Biochemist: The target is an XRE family transcriptional regulator from Corynebacterium, possibly just one domain.

Target sequence: MTVNEKRGGDSVSYAVKVKREQMNELRRLTRKNETEMAKTIGVSRGTYRRAMEGENVSAAFIAGASLGFQVPFDSLFYTVETATKQAA

Starting nanobody, numbered sequentially along its chain: EVQLVESGGGLVQPGGSLRLSCAASGYTLSGLSMGWYRQAPGKGREFVAAIRISGYTIYADSVKGRFTISRDNSKNTVYLQMNSLRAEDTAVYYCAAVLIRNYGGEYWGQGTQVTVSS

A model of the two together, with the target as the first chain:
Amino acid sequence: MTVNEKRGGDSVSYAVKVKREQMNELRRLTRKNETEMAKTIGVSRGTYRRAMEGENVSAAFIAGASLGFQVPFDSLFYTVETATKQAA
Amino acid sequence: EVQLVESGGGLVQPGGSLRLSCAASGYTLSGLSMGWYRQAPGKGREFVAAIRISGYTIYADSVKGRFTISRDNSKNTVYLQMNSLRAEDTAVYYCAAVLIRNYGGEYWGQGTQVTVSS
């Protein structure tokens, strides 16, 4: 999920990434493999794997994980500022 | 080496309650992620509840609202409060510890029998 915000005339984008260690903690505690984690979240296994490799995650991923595991956002995700000087 | 000993199992009527305990030795519980698992006759071991190293809890859908996992670091013990018990909750209950950091291992208790029968 990406949220945009203006800052001093430039556009600043925010993105969400997975806390890898915390997601792996959850996986090990629930005794799931990657396919089962992805199914619980409601994404493809490839999407899950890319998230675990550091790719930004969608709103659907965040909602699926939060509702599927009934855990707060902060326990699995963190926000980053994607400091983009707007070219377009 | 982490050793885990479960206790508190027994025979209980439907609708009753039990509290399971999992006493740990050889490691401080505050550094562990802990879970409860169960295995009914002829079935695989299934996840019941966990308490993460952060203190947040997670539950299987089948027990949510009825079971509560908690931790008492002063007694180095994790608990599973089981309320509104049903026949399908009958199983051997195991606690387990997961060491998340340093490619950590998994440690299991011996299990405690819970039987829900009228």

Where is the site?

Structural biologist: Mainly on the target's helical stretch from E21 to T30, the following loop residue R31, and a patch from F69 to S75. All structures and outcomes here are computed, with effects judged by comparing predicted interfaces rather than by measurement. Each candidate is compared with the template, the best design so far.

Biochemist: What do the binder replacements R52->F and Y56->D do in CDR2?

Structural biologist: They are predicted to diminish binding sharply, and no reliable pose emerges. In the template, R52 forms a salt bridge with target E25 and hydrogen bonds with S75, while Y56 rests against target P72 and S75. Either change could be responsible.

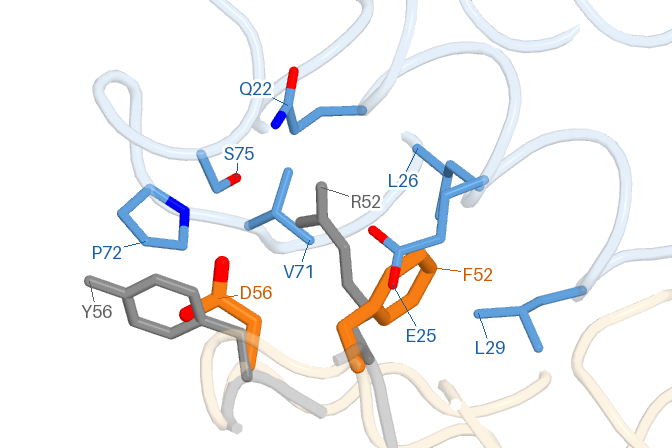
R52->F and Y56->D overlaid on the template's pose near target E25, P72 and S75, with old side chains gray, new ones orange and target residues blue. Here and below, any dashes link polar atoms that lie close in one sampled model; the text counts only contacts that most of the models share.

Biochemist: And Y56->F with V98->A in CDR3?

Structural biologist: Affinity is expected to be greatly reduced, with the pose uncertain. Phenylalanine keeps the ring, whereas alanine may leave a gap where V98 meets target R28 and L29.

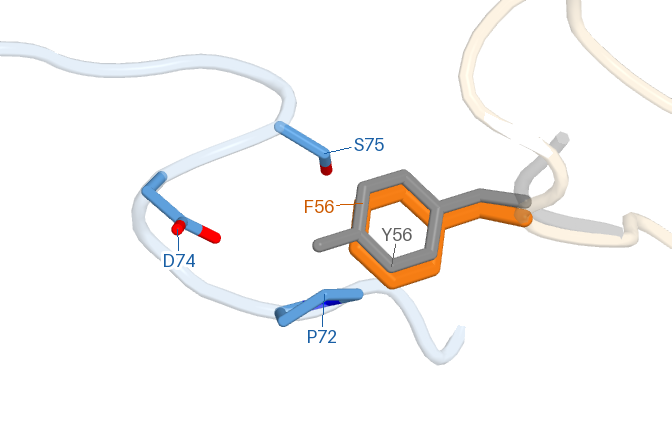
Y56->F beside target P72, D74 and S75.

Biochemist: How about Y56->R with G104->R in CDR3?

Structural biologist: This candidate is predicted to diminish binding severely and has no dependable pose. G104 grazes target R28, so an arginine there might be repelled.

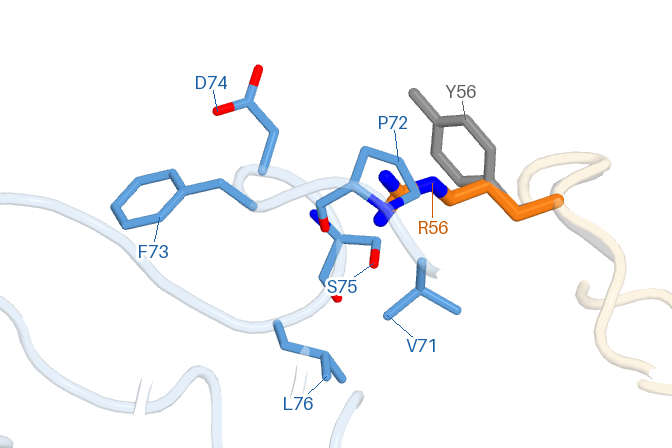
Y56->R overlaid on the template's pose near target P72, D74 and S75.

Biochemist: What about S33->G in CDR1, I58->T in CDR2 and G105->K in CDR3?

Structural biologist: They are expected to reduce affinity greatly, leaving the pose unresolved. S33's hydrogen bond to target E25 goes, a polar group replaces I58 against hydrophobic L26 and F69, and lysine adds positive charge near target R28. Their effects cannot be separated.

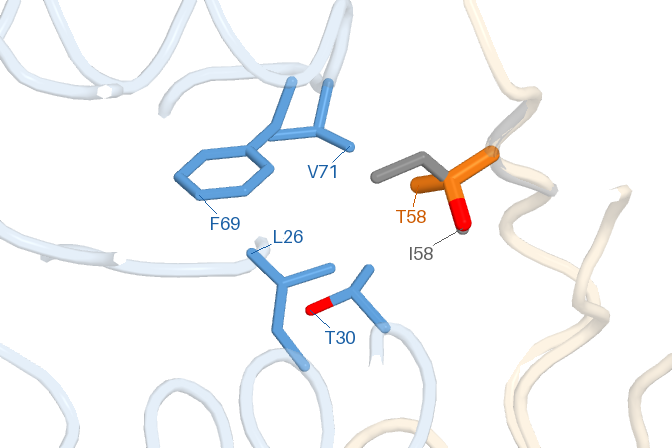
I58->T overlaid on the template's pose near target L26 and F69.

Biochemist: Take A50->P in CDR2 with R101->K in CDR3.

Structural biologist: That is predicted to diminish binding, and the pose shifts. A50 sits against target L29, but proline only brushes V71. Lysine loses R101's faint contact with target E21.

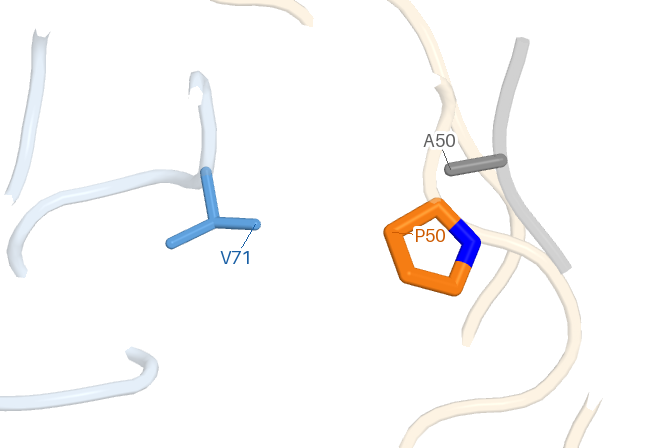
A50->P near target V71, with the old binder overlaid on the new pose.

Biochemist: What happens with R52->L and, in CDR3, L99->Y?

Structural biologist: The pair is predicted to boost binding and becomes the template. L52 gives up arginine's polar bonds and lies against target E25 and L29. L99 offered a backbone hydrogen bond to target R28; Y99 instead covers N24, E25 and R28 and bonds to E21's backbone. Binder V98 now bonds to R28 through its backbone, and E106 gains a salt bridge there. Broader packing plausibly outweighs the lost bonds.

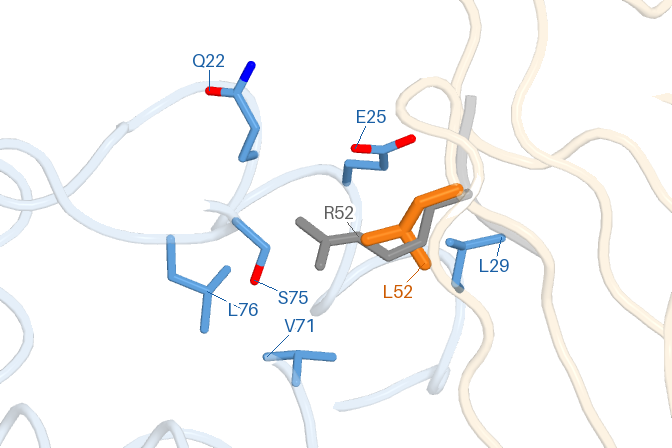
R52->L near target E25, L29 and S75.

Biochemist: And V98->L with G104->Y?

Structural biologist: These are expected to reduce affinity. L98 still meets target R28 and L29 but lacks valine's backbone bond. Y104 finds no lasting contact, and binder Y99 slips off target E25.

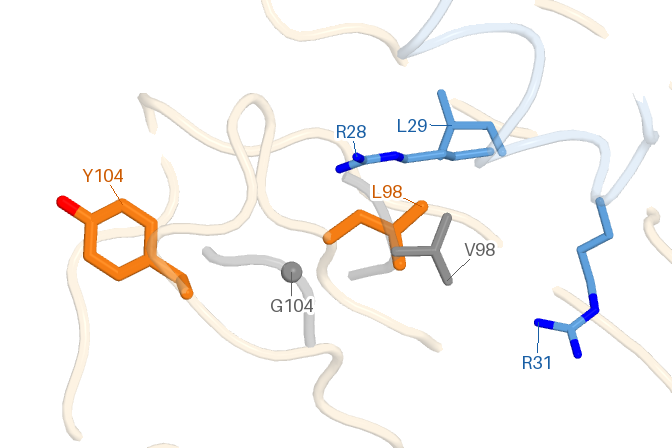
V98->L and G104->Y near target R28, L29 and R31.

Biochemist: What if V98->L comes with I58->V and, in CDR3, I100->V?

Structural biologist: Binding is predicted to diminish. V58 keeps target L26, and position 100 has no stable contact either way. L98 keeps the backbone bond but shifts its packing from target R28 and L29 to R31. Binder I53 loses its packing on E25, and E106 its bridge to R28.

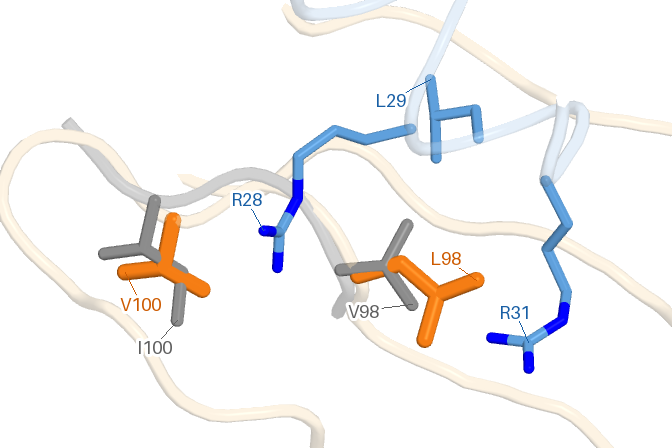
V98->L and I100->V near target R28, L29 and R31.

Biochemist: How does Y56->T fare with G104->Y?

Structural biologist: It is expected to reduce affinity. T56 meets target V71 and hydrogen bonds to S75, giving up tyrosine's P72 packing and its bond to D74 in this template. Y104 only skims target R28, and V98's backbone bond disappears.

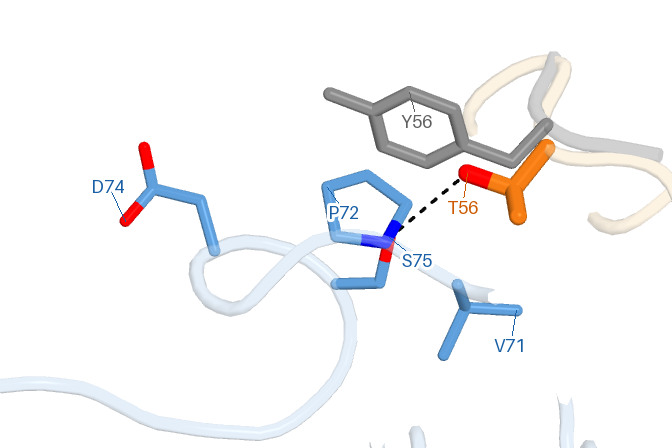
Y56->T among target V71, P72, D74 and S75.

Biochemist: And I53->R with S54->A, both in CDR2?

Structural biologist: They are predicted to diminish binding. R53 trades isoleucine's packing on target E25 for salt bridges with E21 and E25, while position 54 stays out of contact. But binder R101 loses its bridge to E21, and V98 and Y99 lose contacts with target R28, which may outweigh the gain.

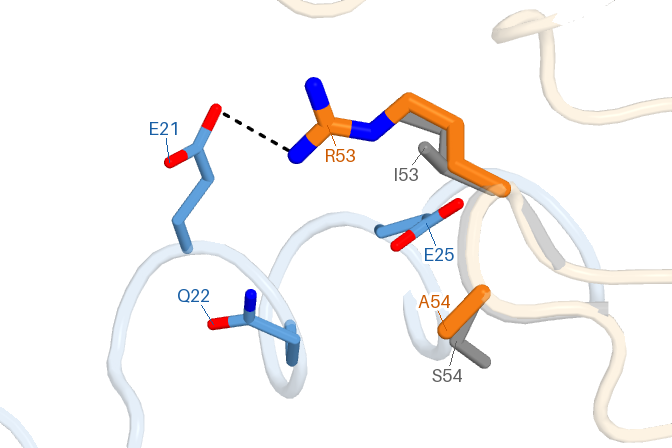
I53->R and S54->A near target E21, Q22 and E25.

Biochemist: What about S33->G, V98->L and G104->Y together?

Structural biologist: This combination is expected to enhance affinity and is the new template. G33 loses serine's bond to target E25 and hardly touches E25 or L29. L98 keeps the backbone bond to R28 and spans L29 and R31, while Y104 remains peripheral and binder E106 loses its salt bridges. The same CDR3 pair fared worse without S33->G, so glycine tips the balance here, perhaps by making room.

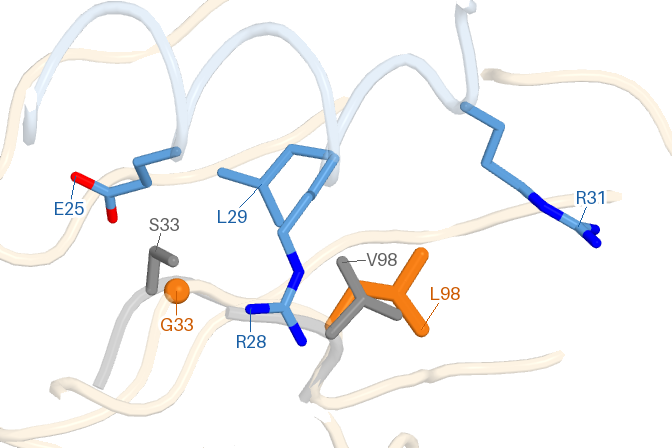
V98->L and S33->G near target E25, R28, L29 and R31.

Biochemist: Consider G35->F in CDR1 with Y99->M.

Structural biologist: A steep reduction in affinity is expected, with no trustworthy pose. Phenylalanine may crowd target L29, which G35 just reaches, and methionine lacks the ring that covers N24, E25 and R28.

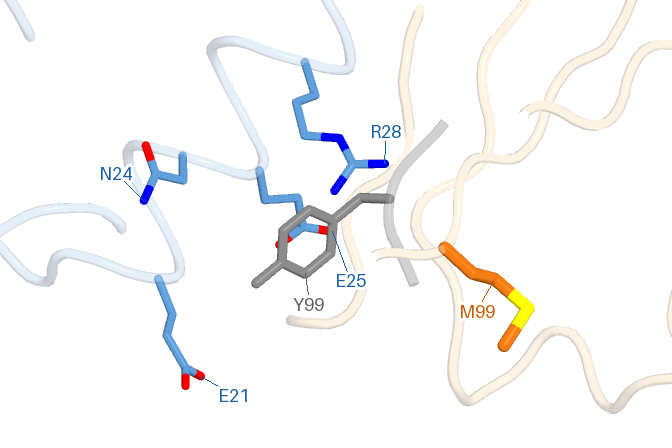
Y99->M overlaid on the template's pose near target N24, E25 and R28.

Biochemist: What do the reversions L52->R and L98->V do?

Structural biologist: They are predicted to diminish binding greatly. R52 recovers its bonds to target E25 and S75 but drops leucine's L29 contact. V98 packs against R28 and L29 without the backbone bond, and binder Y99 leaves the helix. The restored polar bonds apparently cannot compensate.

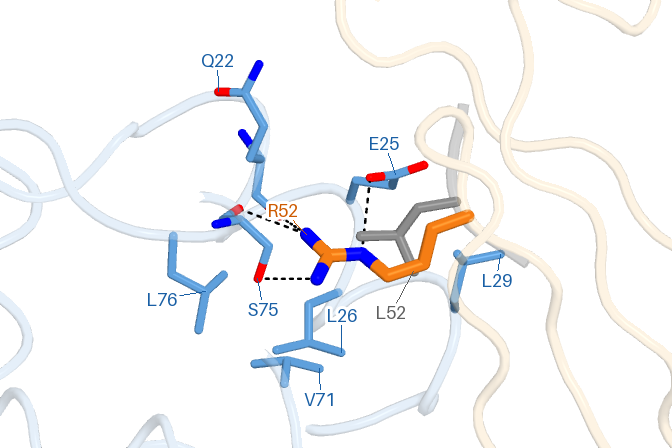
L52->R near target Q22, E25, L29 and S75.

Biochemist: And L98->R, Y99->L and Y104->G?

Structural biologist: These are expected to reduce affinity sharply. R98 loses the backbone bond and brings positive charge close to target R28, probably causing repulsion. L99 abandons tyrosine's helix contacts, and G104 makes no steady contact.

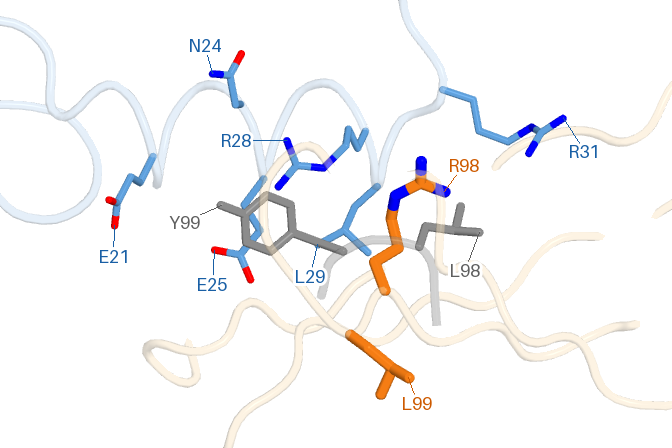
L98->R and Y99->L near target E25, R28 and R31.

Biochemist: How about G35->R with G105->P?

Structural biologist: Binding is predicted to diminish drastically, and the pose is unreliable. Arginine puts bulk and charge beside target L29. Proline, rigid and lacking an amide hydrogen, could disrupt G105's backbone bond to target R28.

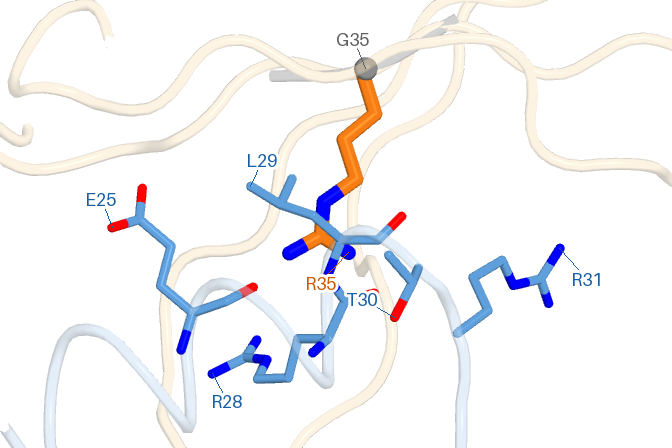
G35->R overlaid on the template's pose near target R28, L29 and R31.

Biochemist: What of I53->E, Y56->D and Y99->H?

Structural biologist: Together they are expected to reduce affinity greatly, with no convincing pose. E53 would face target E25, and D56 would sit near target D74, so repulsion is plausible. Histidine also offers the helix a smaller ring than Y99.

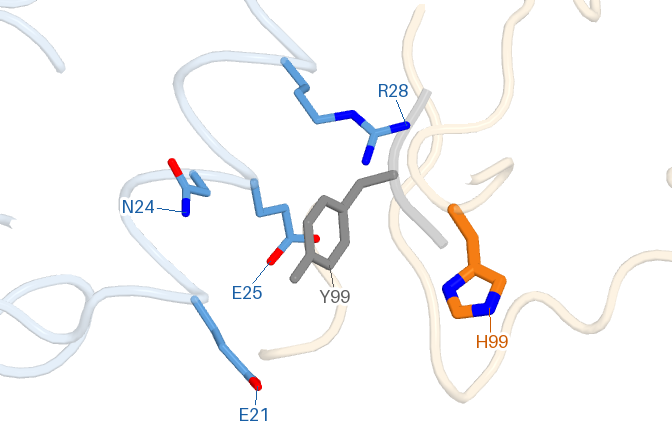
Y99->H overlaid on the template's pose near target N24, E25 and R28.

Biochemist: And Y56->T with I58->V?

Structural biologist: This pair is predicted to boost binding and becomes the template. T56 exchanges target P72 for V71 while keeping S75, V58 stays against L26, and binder Y99 loses N24. The contacts don't clearly explain the gain, and both replacements appeared in losing candidates, so context seems to matter.

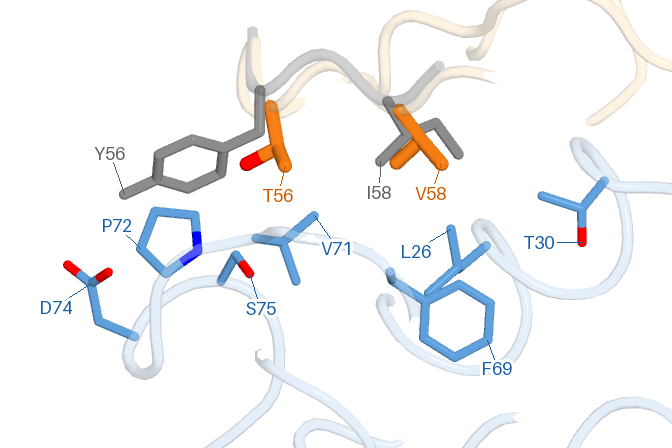
I58->V and Y56->T near target L26, V71, P72 and S75.

Biochemist: Which design is best overall?

Structural biologist: That one, carrying S33->G, R52->L, Y56->T, I58->V, V98->L, L99->Y and G104->Y. It is expected to enhance affinity greatly over the start, and its interface is confidently predicted.

Final sequence: EVQLVESGGGLVQPGGSLRLSCAASGYTLSGLGMGWYRQAPGKGREFVAAILISGTTVYADSVKGRFTISRDNSKNTVYLQMNSLRAEDTAVYYCAALYIRNYYGEYWGQGTQVTVSS

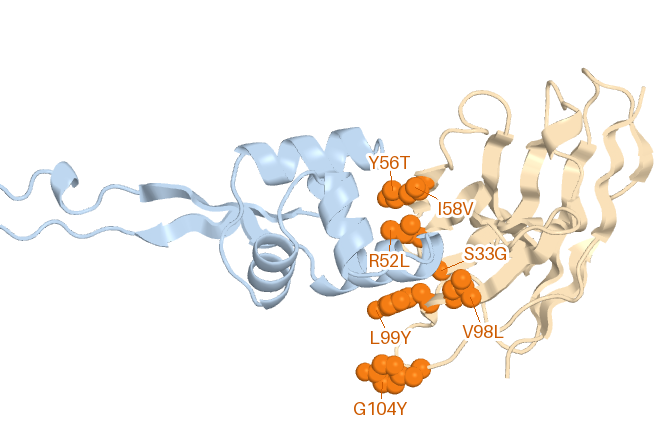
The final complex, with target pale blue, binder pale orange and side chains that differ from the start as orange spheres.

Biochemist: So what does this target want from a binder?

Structural biologist: The predictions favor hydrophobic cover for target L26 and L29, supplied by binder A50, L52, V58, L98 and framework F47. They favor I53 against target E25, tyrosine at 99 across E25 and R28, and backbone hydrogen bonds from binder 53 to E25 and from 98 and 105 to R28. Framework Y37 and W108 flank target R31, and K64 meets Q70. Glycine at 33 suits the L98 and Y104 background, and compact T56 works alongside V58.

They disfavor, though always in combined replacements, bulk at binder 35, proline at 50 or 105, acids at 53 or 56, positive charge near target R28, and loss of Y99. Salt bridges gained at the expense of helix packing are not expected to pay off.